# Mutating a minibinder against a TenA family transcriptional regulator

The binder covered a largely helical surface of a TenA family transcriptional regulator, where acidic side chains lay among aromatic and aliphatic ones. The starting design, a 68-residue minibinder, met this surface with two arginine-rich helices and a phenylalanine-rich C-terminal tail.

Target sequence: MAFSDQLLEEGTHIWDAQKSHPFVTELAAGTLDEAAFKHWVKQDYRYLLDYARLFSIAGAKARDEATMTHLLGVAHEVLDYEMDLHREFAADYGISQAELESTEKAPTCIAYTSFLVRTAHEGSLAEIAGALYPCMQGYLDVGEHMADLATEEHQYTPFIEMYTSDEFRDATAWCRDFVDDCGERYPGEHDAMREAFLTSAKLEYRFWEMAYTQEGWEL

Starting binder sequence: SRDREYRRALRLIRRLRRDFLDALRENRGNRAVRARLYREFRARYRDLYRRFRPEFLRNPGPFFFFFR

The predicted pose of the binder on its target:
């Protein structure tokens, strides 16, 4: 059993919690309150910049040209394309660019992005691979679950289709191979990789809860 | 060569993405048109990606489309 498979097995309860979360099931059904989805969109916009930061630092830590090229390439594509697409997607929900730029991170978003960036700066490449895996494999698995639940097209269908595309499957497969390669090269890192994976997976779950409850600071 | 085909595929995808974003920007406020643009883009992107998938798999670059 590959190390990536062992991690997924250990995370089964977290995957199950994500798949049964009302944000996910209502998104699949097309019944999710638009305000909850807009909260997700705004917080995800703030998350994406740190995600690009994560890939940039990971690229700098990579030990071979191919891995470095891929990781830095992802960071570049997030900044060069995905941020613009996100702005246009948000506009369809009445969210202006000024509103996206001024969005305050919710406590969960701070916790997750701070965890990822600290792991990137202070951790090993292997730890970063562990931390990265849930947002790739998790969204693929949740996306497939939503596609199975959906019975008709609705306003959220483009979201679901994005995470079940061939290109996303291939990117997820690359991430799995990256985790397995790190697990083979750095067997002493397995406990750290596992801890990063489980923490990141729980924060992915919390991100759905954050959006569903429209988490704020409540001051 | 593989590198030539990869660079060609990359240029085609980047042009498709740029044209898509420009079309969306030109049609701000028109949700019906924008919904059609999304569907057309996804179909053309899917076809282009599948056509060049062997190149992308041999030279994995940043070609996934991702909101997270």
């Amino acid at each position: 059993m590959a190390f990536s498979d062992q991690l997924l097995e250990e995370g089964t309860h977290i995957w199950d919690a994500q798949k049964s979360h009302p944000f996910v099931t209502e998104l699949a059904a097309g019944t999710l309150d638009e305000a909850a989805f807009k909260h997700w969109v705004k917080q995800d916009y703030r998350y994406l910049l740190d995600y690009a930061r994560l890939f940039s630092i990971a690229g700098a830590k990579a030990r071979d040209e191919a891995t470095m090229t891929h990781l830095l390439g992802v960071a570049h594509e997030v900044l060069d394309y995905e941020m613009d697409l996100h702005r246009e997607f948000a506009a369809d929900y009445g969210i202006s660019q000024a509103e996206l730029e001024s969005t305050e991170k919710a406590p969960t978003c701070i916790a997750y992005t701070s965890f990822l960036v600290r792991t990137a700066h202070e951790g090993s490449l292997a730890e970063i691979a562990g931390a990265l895996y849930p947002c790739m494999q998790g969204y693929l698995d949740v996306g497939e679950h939503m596609a199975d639940l959906a019975t008709e097209e609705h306003q959220y269908t483009p979201f679901i289709e994005m995470y079940t595309s061939d290109e996303f499957r291939d990117a997820t497969a690359w991430c799995r191979d990256f985790v397995d390669d790190c697990g083979e090269r750095y067997p002493g890192e397995h406990d750290a990789m596992r801890e990063a994976f489980l923490t990141s997976a729980k924060l992915e779950y919390r991100f759905w809860e954050m959006a569903y409850t429209q988490e704020g600071w409540e001051l | 060569s593989r590198d030539r085909e990869y660079r060609r595929a990359l240029r085609l995808i980047r042009r498709l993405r740029r044209d898509f974003l420009d079309a969306l920007r030109e049609n701000r406020g028109n949700r019906a048109v924008r919904a059609r643009l999304y569907r057309e883009f996804r179909a053309r992107y899917r076809d282009l990606y599948r056509r060049f998938r062997p190149e992308f798999l041999r030279n994995p670059g940043p070609f996934f489309f991702f909101f997270r």

All structures and outcomes were computed, and none was confirmed by experiment. Each mutant was made from, and compared with, the best design so far, called the reference. Mutated residues belong to the binder, and their contact partners to the target.

## 1. R28→N + R31→Y

R28, between the helices, formed a salt bridge with target E88, and R31, in helix 2, hydrogen-bonded to the D92 backbone. Predicted binding was weaker. N28 made no lasting contact, while Y31 rested against D92. Removing positive charge beside this acidic patch was the likely cost.

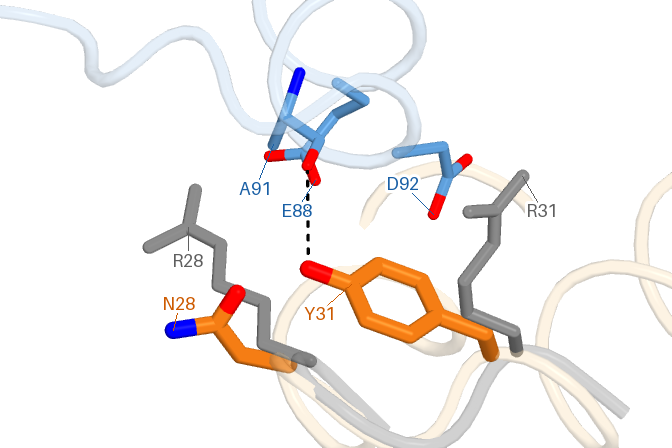
R28→N + R31→Y near target E88, A91 and D92, with old side chains gray, new ones orange and target residues blue. The close-ups each come from a single predicted structure, whose polar contacts are dashed; the description keeps to bonds found in a majority of the models.

## 2. R14→Y + F67→L

R14, in helix 1, paired with target E77, while F67, in the tail, lay against W40, H86, F89, M162 and Y163. Predicted affinity was essentially unchanged. Y14 only grazed E77, suggesting a dispensable salt bridge. L67 kept the backbone hydrogen bonds to E82 and Y163 and met L85, H86, F89 and M162, apparently an adequate hydrophobic substitute.

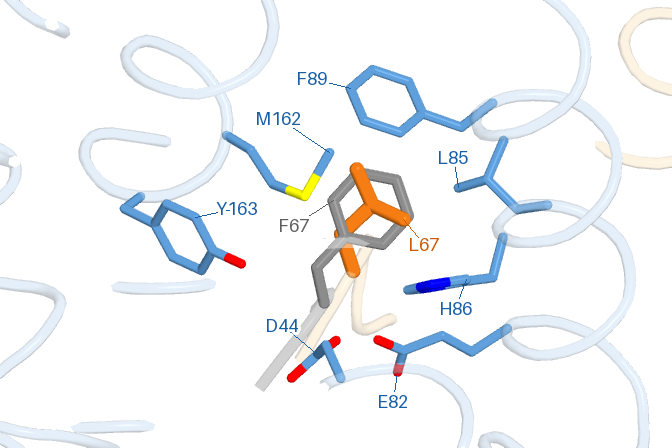
F67→L among target L85, H86, F89 and M162.

## 3. L21→K + F67→M

L21, in helix 1, covered target Y81, D84 and L85, and F67 occupied the aromatic site around F89. The mutant had lower predicted affinity. K21 formed a salt bridge with D84 but left Y81 and L85; M67 stayed in place but lost Y163. The new charge pair probably could not repay the lost packing.

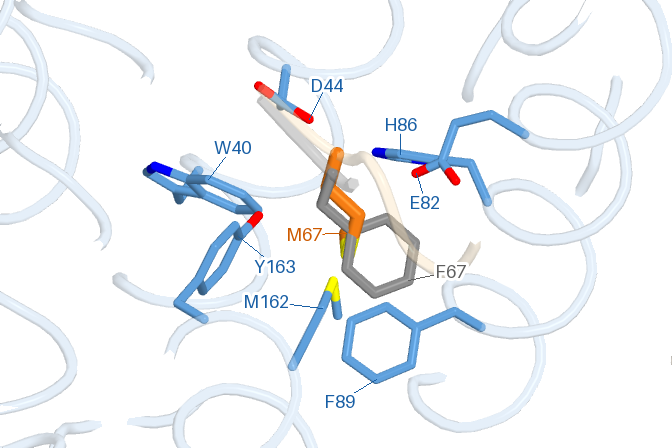
F67→M among target W40, H86, F89, M162 and Y163.

## 4. F64→V + R68→F

In the tail, F64 touched target A171, while R68 paired with D44 and E204 and contacted Y47, Y139 and Y163. Predicted binding stayed about level. V64 had no steady partner, and F68 merely brushed W40, F89, F159 and Y163. The contacts did not explain why such losses were tolerated.

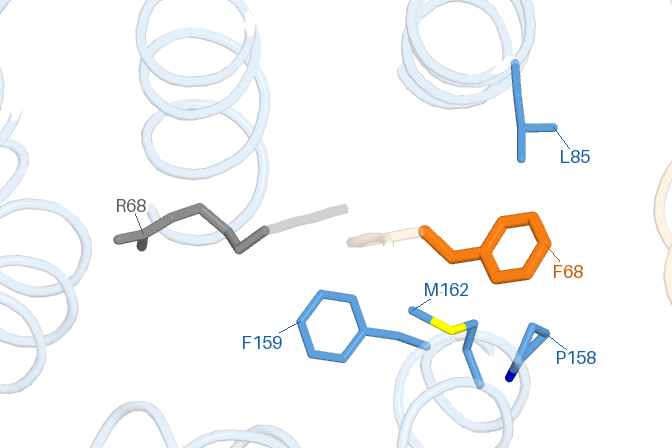
R68→F near target L85, F159 and M162, with the old binder overlaid on the new pose.

## 5. L57→F + R68→Y

L57, in helix 2, leaned on target D170, and R68 reached D44 and E204. This pair weakened predicted binding. F57 still met D170, whereas Y68 lay against P158. Because mutant 4 had tolerated losing the arginine, the added bulk at 57 or the tyrosine itself seemed the likelier cause.

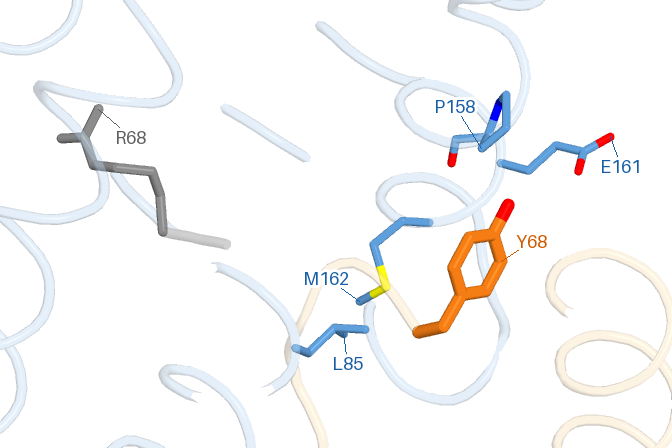
R68→Y near target P158, E161 and M162, with the old binder overlaid on the new pose.

## 6. R17→Q + P60→N

R17, in helix 1, paired with target E77 and lay on Y81; P60, in the tail, touched W174 and hydrogen-bonded through its backbone to H70. Predicted affinity hardly moved. Q17 kept Y81 and hydrogen-bonded to E77, while N60 retained proline's contacts and added a hydrogen bond to W174. The amides apparently preserved what mattered.

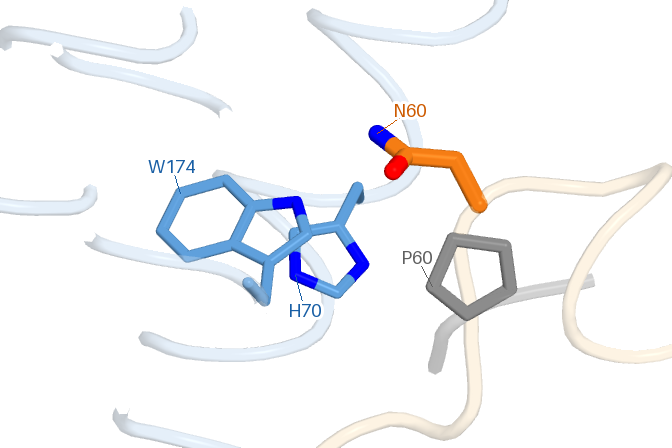
P60→N beside target H70 and W174.

## 7. F20→V + R25→K

In helix 1, F20 rested on target L85, and R25 formed salt bridges with D84 and E88. Predicted affinity was lower. V20 only skimmed Y81, and K25 touched E88 without a salt bridge. The shorter side chains may have lacked the necessary reach.

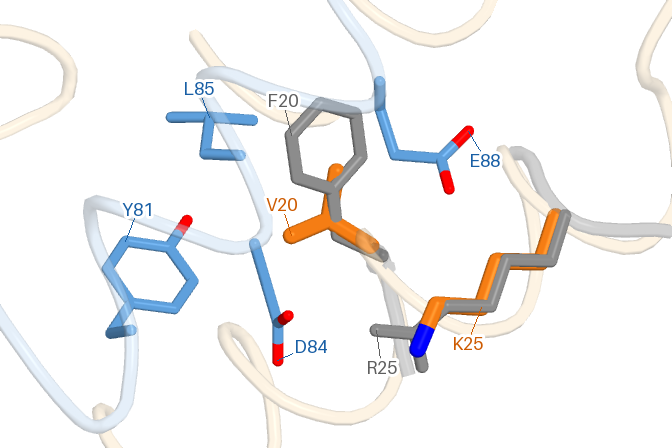
F20→V + R25→K opposite target Y81, D84, L85 and E88.

## 8. Y45→F + F65→N

Y45, in helix 2, lay against target E167, while F65, in the tail, loosely approached Y81, L85, M162 and F168. Predicted binding was stronger, and this mutant replaced the starting design as the reference. F45 kept E167, and N65 lightly touched Y51, V74, Y81, E82 and M162. Binder R53 gained a salt bridge with D166, and several other residues changed partners. Replacing a poorly packed ring may have let the tail settle, although neither mutation was tested alone.

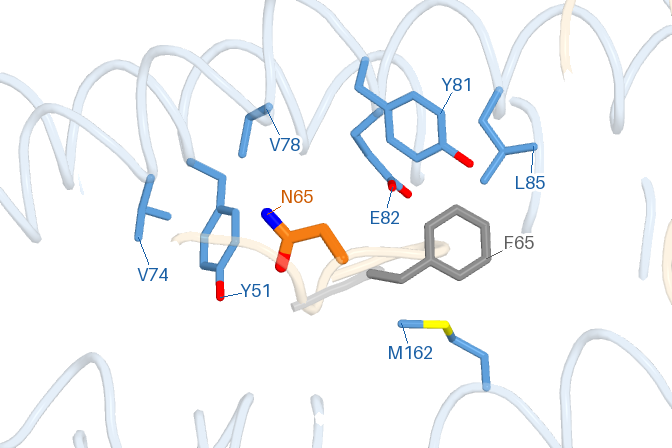
F65→N among target Y51, V74, Y81, E82 and M162.

## 9. R18→S + F45→I + Y49→F + G61→A

Y49, in helix 2, lay across target D166, E167 and D170, hydrogen-bonding to the last. F45 touched E167, R18 grazed D80 and D84, and G61 grazed H70. Predicted binding was far weaker. F49 scarcely reached E167 and D170, and S18 had no partner, although I45 kept E167 and A61 met G73 and V74. Losing the tyrosine hydroxyl, a good donor to carboxylates, plausibly contributed.

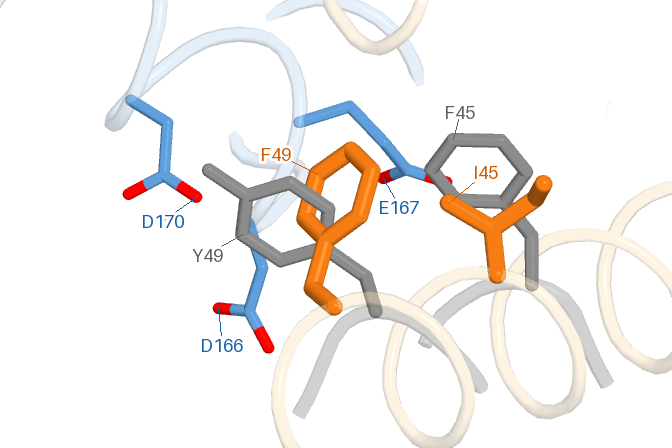
F45→I + Y49→F facing target D166, E167 and D170.

## 10. R31→V + R39→L + F41→W + F67→V

In the reference's helix 2, R31 hydrogen-bonded to target Q155, R39 was unengaged and F41 brushed Y81; in its tail, F67 lay against F89, F159 and Y163. The combination lowered predicted affinity. V31 and L39 had no steady partners, W41 met Y81, and V67 moved to Y51, F55, V74 and M136. Valine was perhaps too small for the aromatic site, and the binder also lost positive charge.

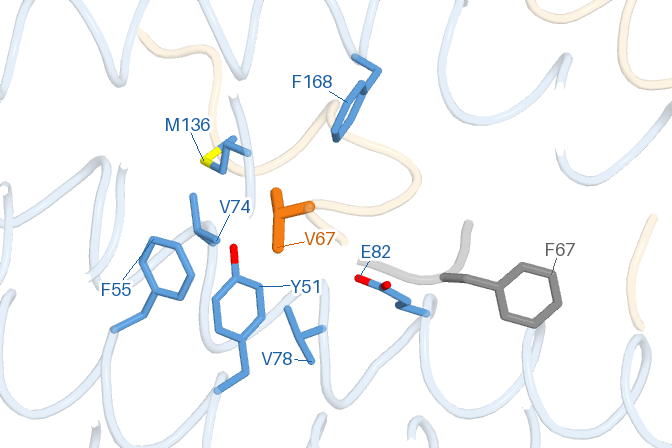
F67→V near target Y51, F55, V74 and M136, with the old binder overlaid on the new pose.

## 11. R34→M + R42→K + R50→V + L57→I

Along helix 2, R34 paired with target E88 and D92, R42 with E161 and R50 with D166, while L57 just reached D170. Much lower predicted affinity followed. K42 kept its salt bridge and I57 met D170, but M34 merely rested on D92 and V50 lost contact. Binder R25 and R53 also lost salt bridges, to D84 and D166 respectively. Poorer charge complementarity was the probable cause.

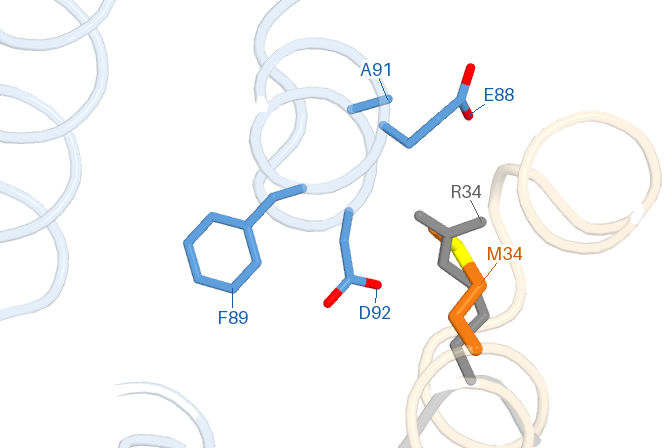
R34→M beside target E88, F89, A91 and D92.

## 12. P60→N + F64→V

P60 lay against target H70 and W174, and F64 against V74, M136 and A171. Predicted binding was comparable to that of the reference, which was retained. N60 made a backbone hydrogen bond to H70, while V64 only skimmed E82 and E167. As in mutant 4, the ring at 64 appeared dispensable.

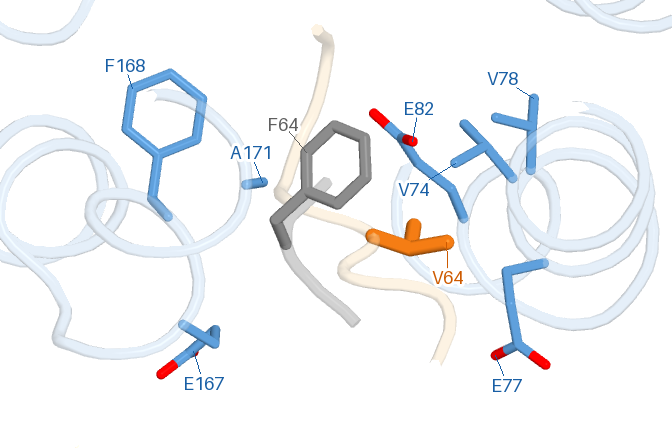
F64→V near target V74, E82, E167 and A171.

## 13. R31→H + R68→W

R31 hydrogen-bonded to target Q155, and R68 paired with D44 and E204 amid Y47, Y139 and Y163. Predicted binding weakened. H31 found no partner, and W68 moved onto L85. Since mutant 4 had tolerated removal of R68, the loss of R31 or the bulk of tryptophan was the more plausible explanation.

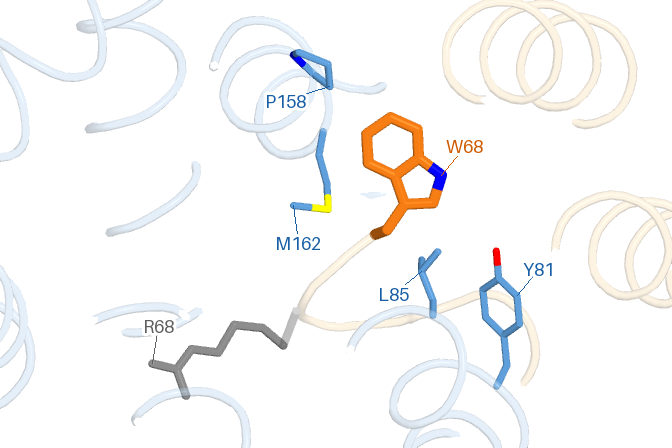
R68→W near target Y81, L85 and M162, with the old binder overlaid on the new pose.

## 14. P60→I + F66→D

P60 touched target H70 and W174, while F66, further along the tail, nestled against L85, F89 and M162. Predicted affinity fell sharply. I60 kept proline's partners, but D66 disengaged, the binder shifted, and its R14 and P62 lost hold of target E77. A carboxylate probably suited neither the hydrophobic site nor its acidic surroundings.

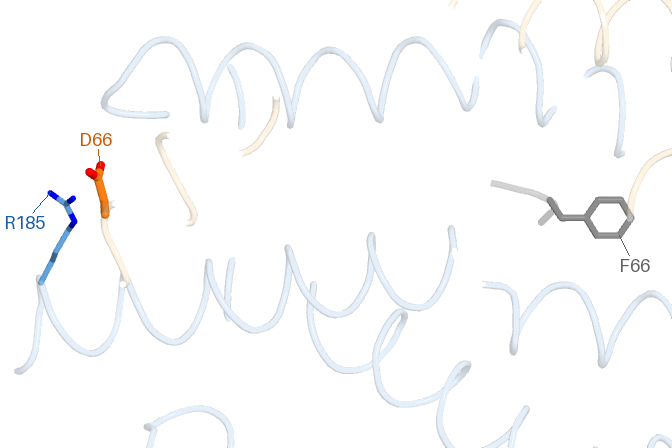
F66→D with target R185, the old binder overlaid on the new pose.

## 15. F20→M + F64→I

F20 sat on target L85, and F64 on V74, M136 and A171. The result was weaker predicted binding. M20 only brushed Y81 and L85, whereas I64 retained V74 and A171. Given the tolerance of valine at 64 and the outcome of mutant 7, losing the ring at 20 likely mattered more.

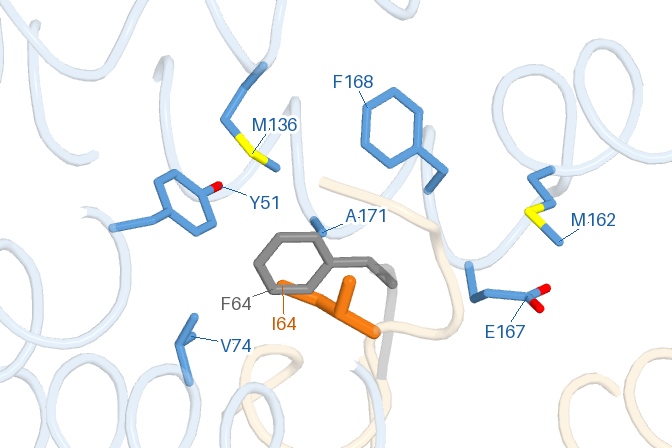
F64→I among target V74, M136 and A171.

## 16. R14→K + P60→N + G61→A + R68→F

R14 paired with target E77, P60 touched H70 and W174, G61 grazed H70, and R68 paired with D44 and E204. Predicted affinity was higher, making this mutant the reference. N60 kept proline's partners and added a backbone hydrogen bond to H70, but K14, A61 and F68 had no stable contacts. Elsewhere, binder F66 gained Y163 and F168, and binder L57 regained D170. The benefit may have come from tail repacking and could not be assigned to one mutation.

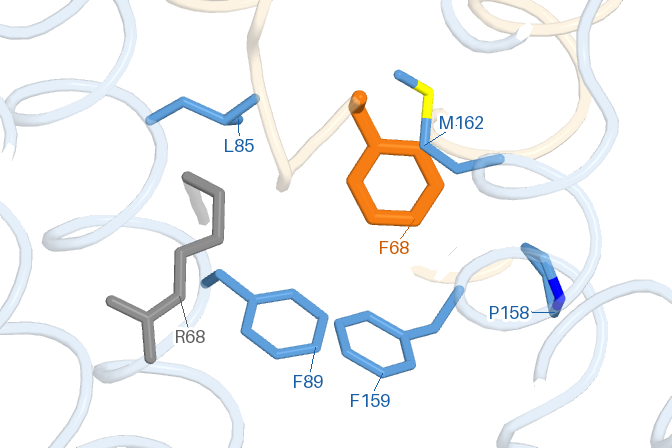
R68→F near target L85, F89, F159 and M162, with the old binder overlaid on the new pose.

## 17. R53→K + L57→V + F63→R + F68→N

R53 formed a salt bridge with target D170, which L57 also touched; in the tail, F63 lay on E167 and F68 was free. Predicted binding became much weaker. K53 kept D170, but V57 lost it. R63 paired with E82 and took over V74 and M136 from binder F64, while N68 contacted Y47, Y51, E82 and Y163. Placing a charge among hydrophobic residues may have outweighed the new polar bonds.

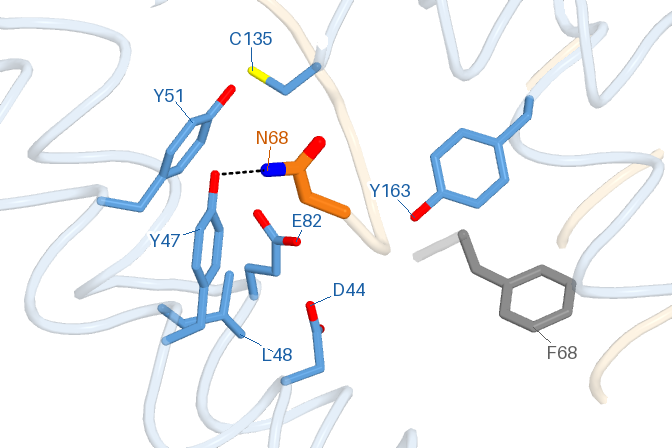
F68→N near target Y47, Y51, E82 and Y163, with the old binder overlaid on the new pose.

## The final design and what the target favored

Mutant 16 was the best overall, with stronger predicted binding than the starting design and a confidently modelled interface. It carried R14→K + Y45→F + P60→N + G61→A + F65→N + R68→F.

Final binder sequence: SRDREYRRALRLIKRLRRDFLDALRENRGNRAVRARLYREFRARFRDLYRRFRPEFLRNNAPFFNFFF

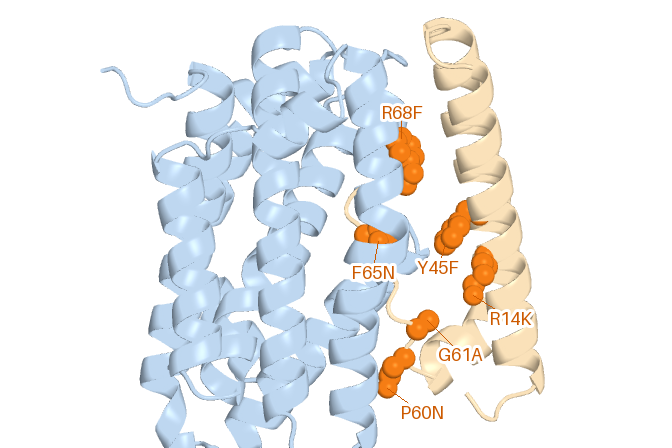
The final complex, with the target pale blue, the binder pale orange and side chains that differ from the start as orange spheres.

Because mutations always came in groups, preferences at single positions remained inferences. The predictions favored arginines facing the target's acidic residues: binder R25, R28, R31 and R34 around target E88 and D92, and binder R50 and R53 opposite target D166 and D170, supported by the hydroxyl of binder Y49. They also favored hydrophobic packing, with binder F20 and L21 over target L85, leucine at 57, phenylalanine at 66, and phenylalanine or leucine at 67 beside target F89.

Binder positions 14, 17, 60 and 64 accepted some substitutions, and asparagine at 65 and phenylalanine at 68 accompanied gains without firm contacts of their own. The predictions disfavored stripping the arginines around the acidic patches, shrinking F20, placing tyrosine or tryptophan at 68, and introducing charge at the hydrophobic positions 21, 63 and 66.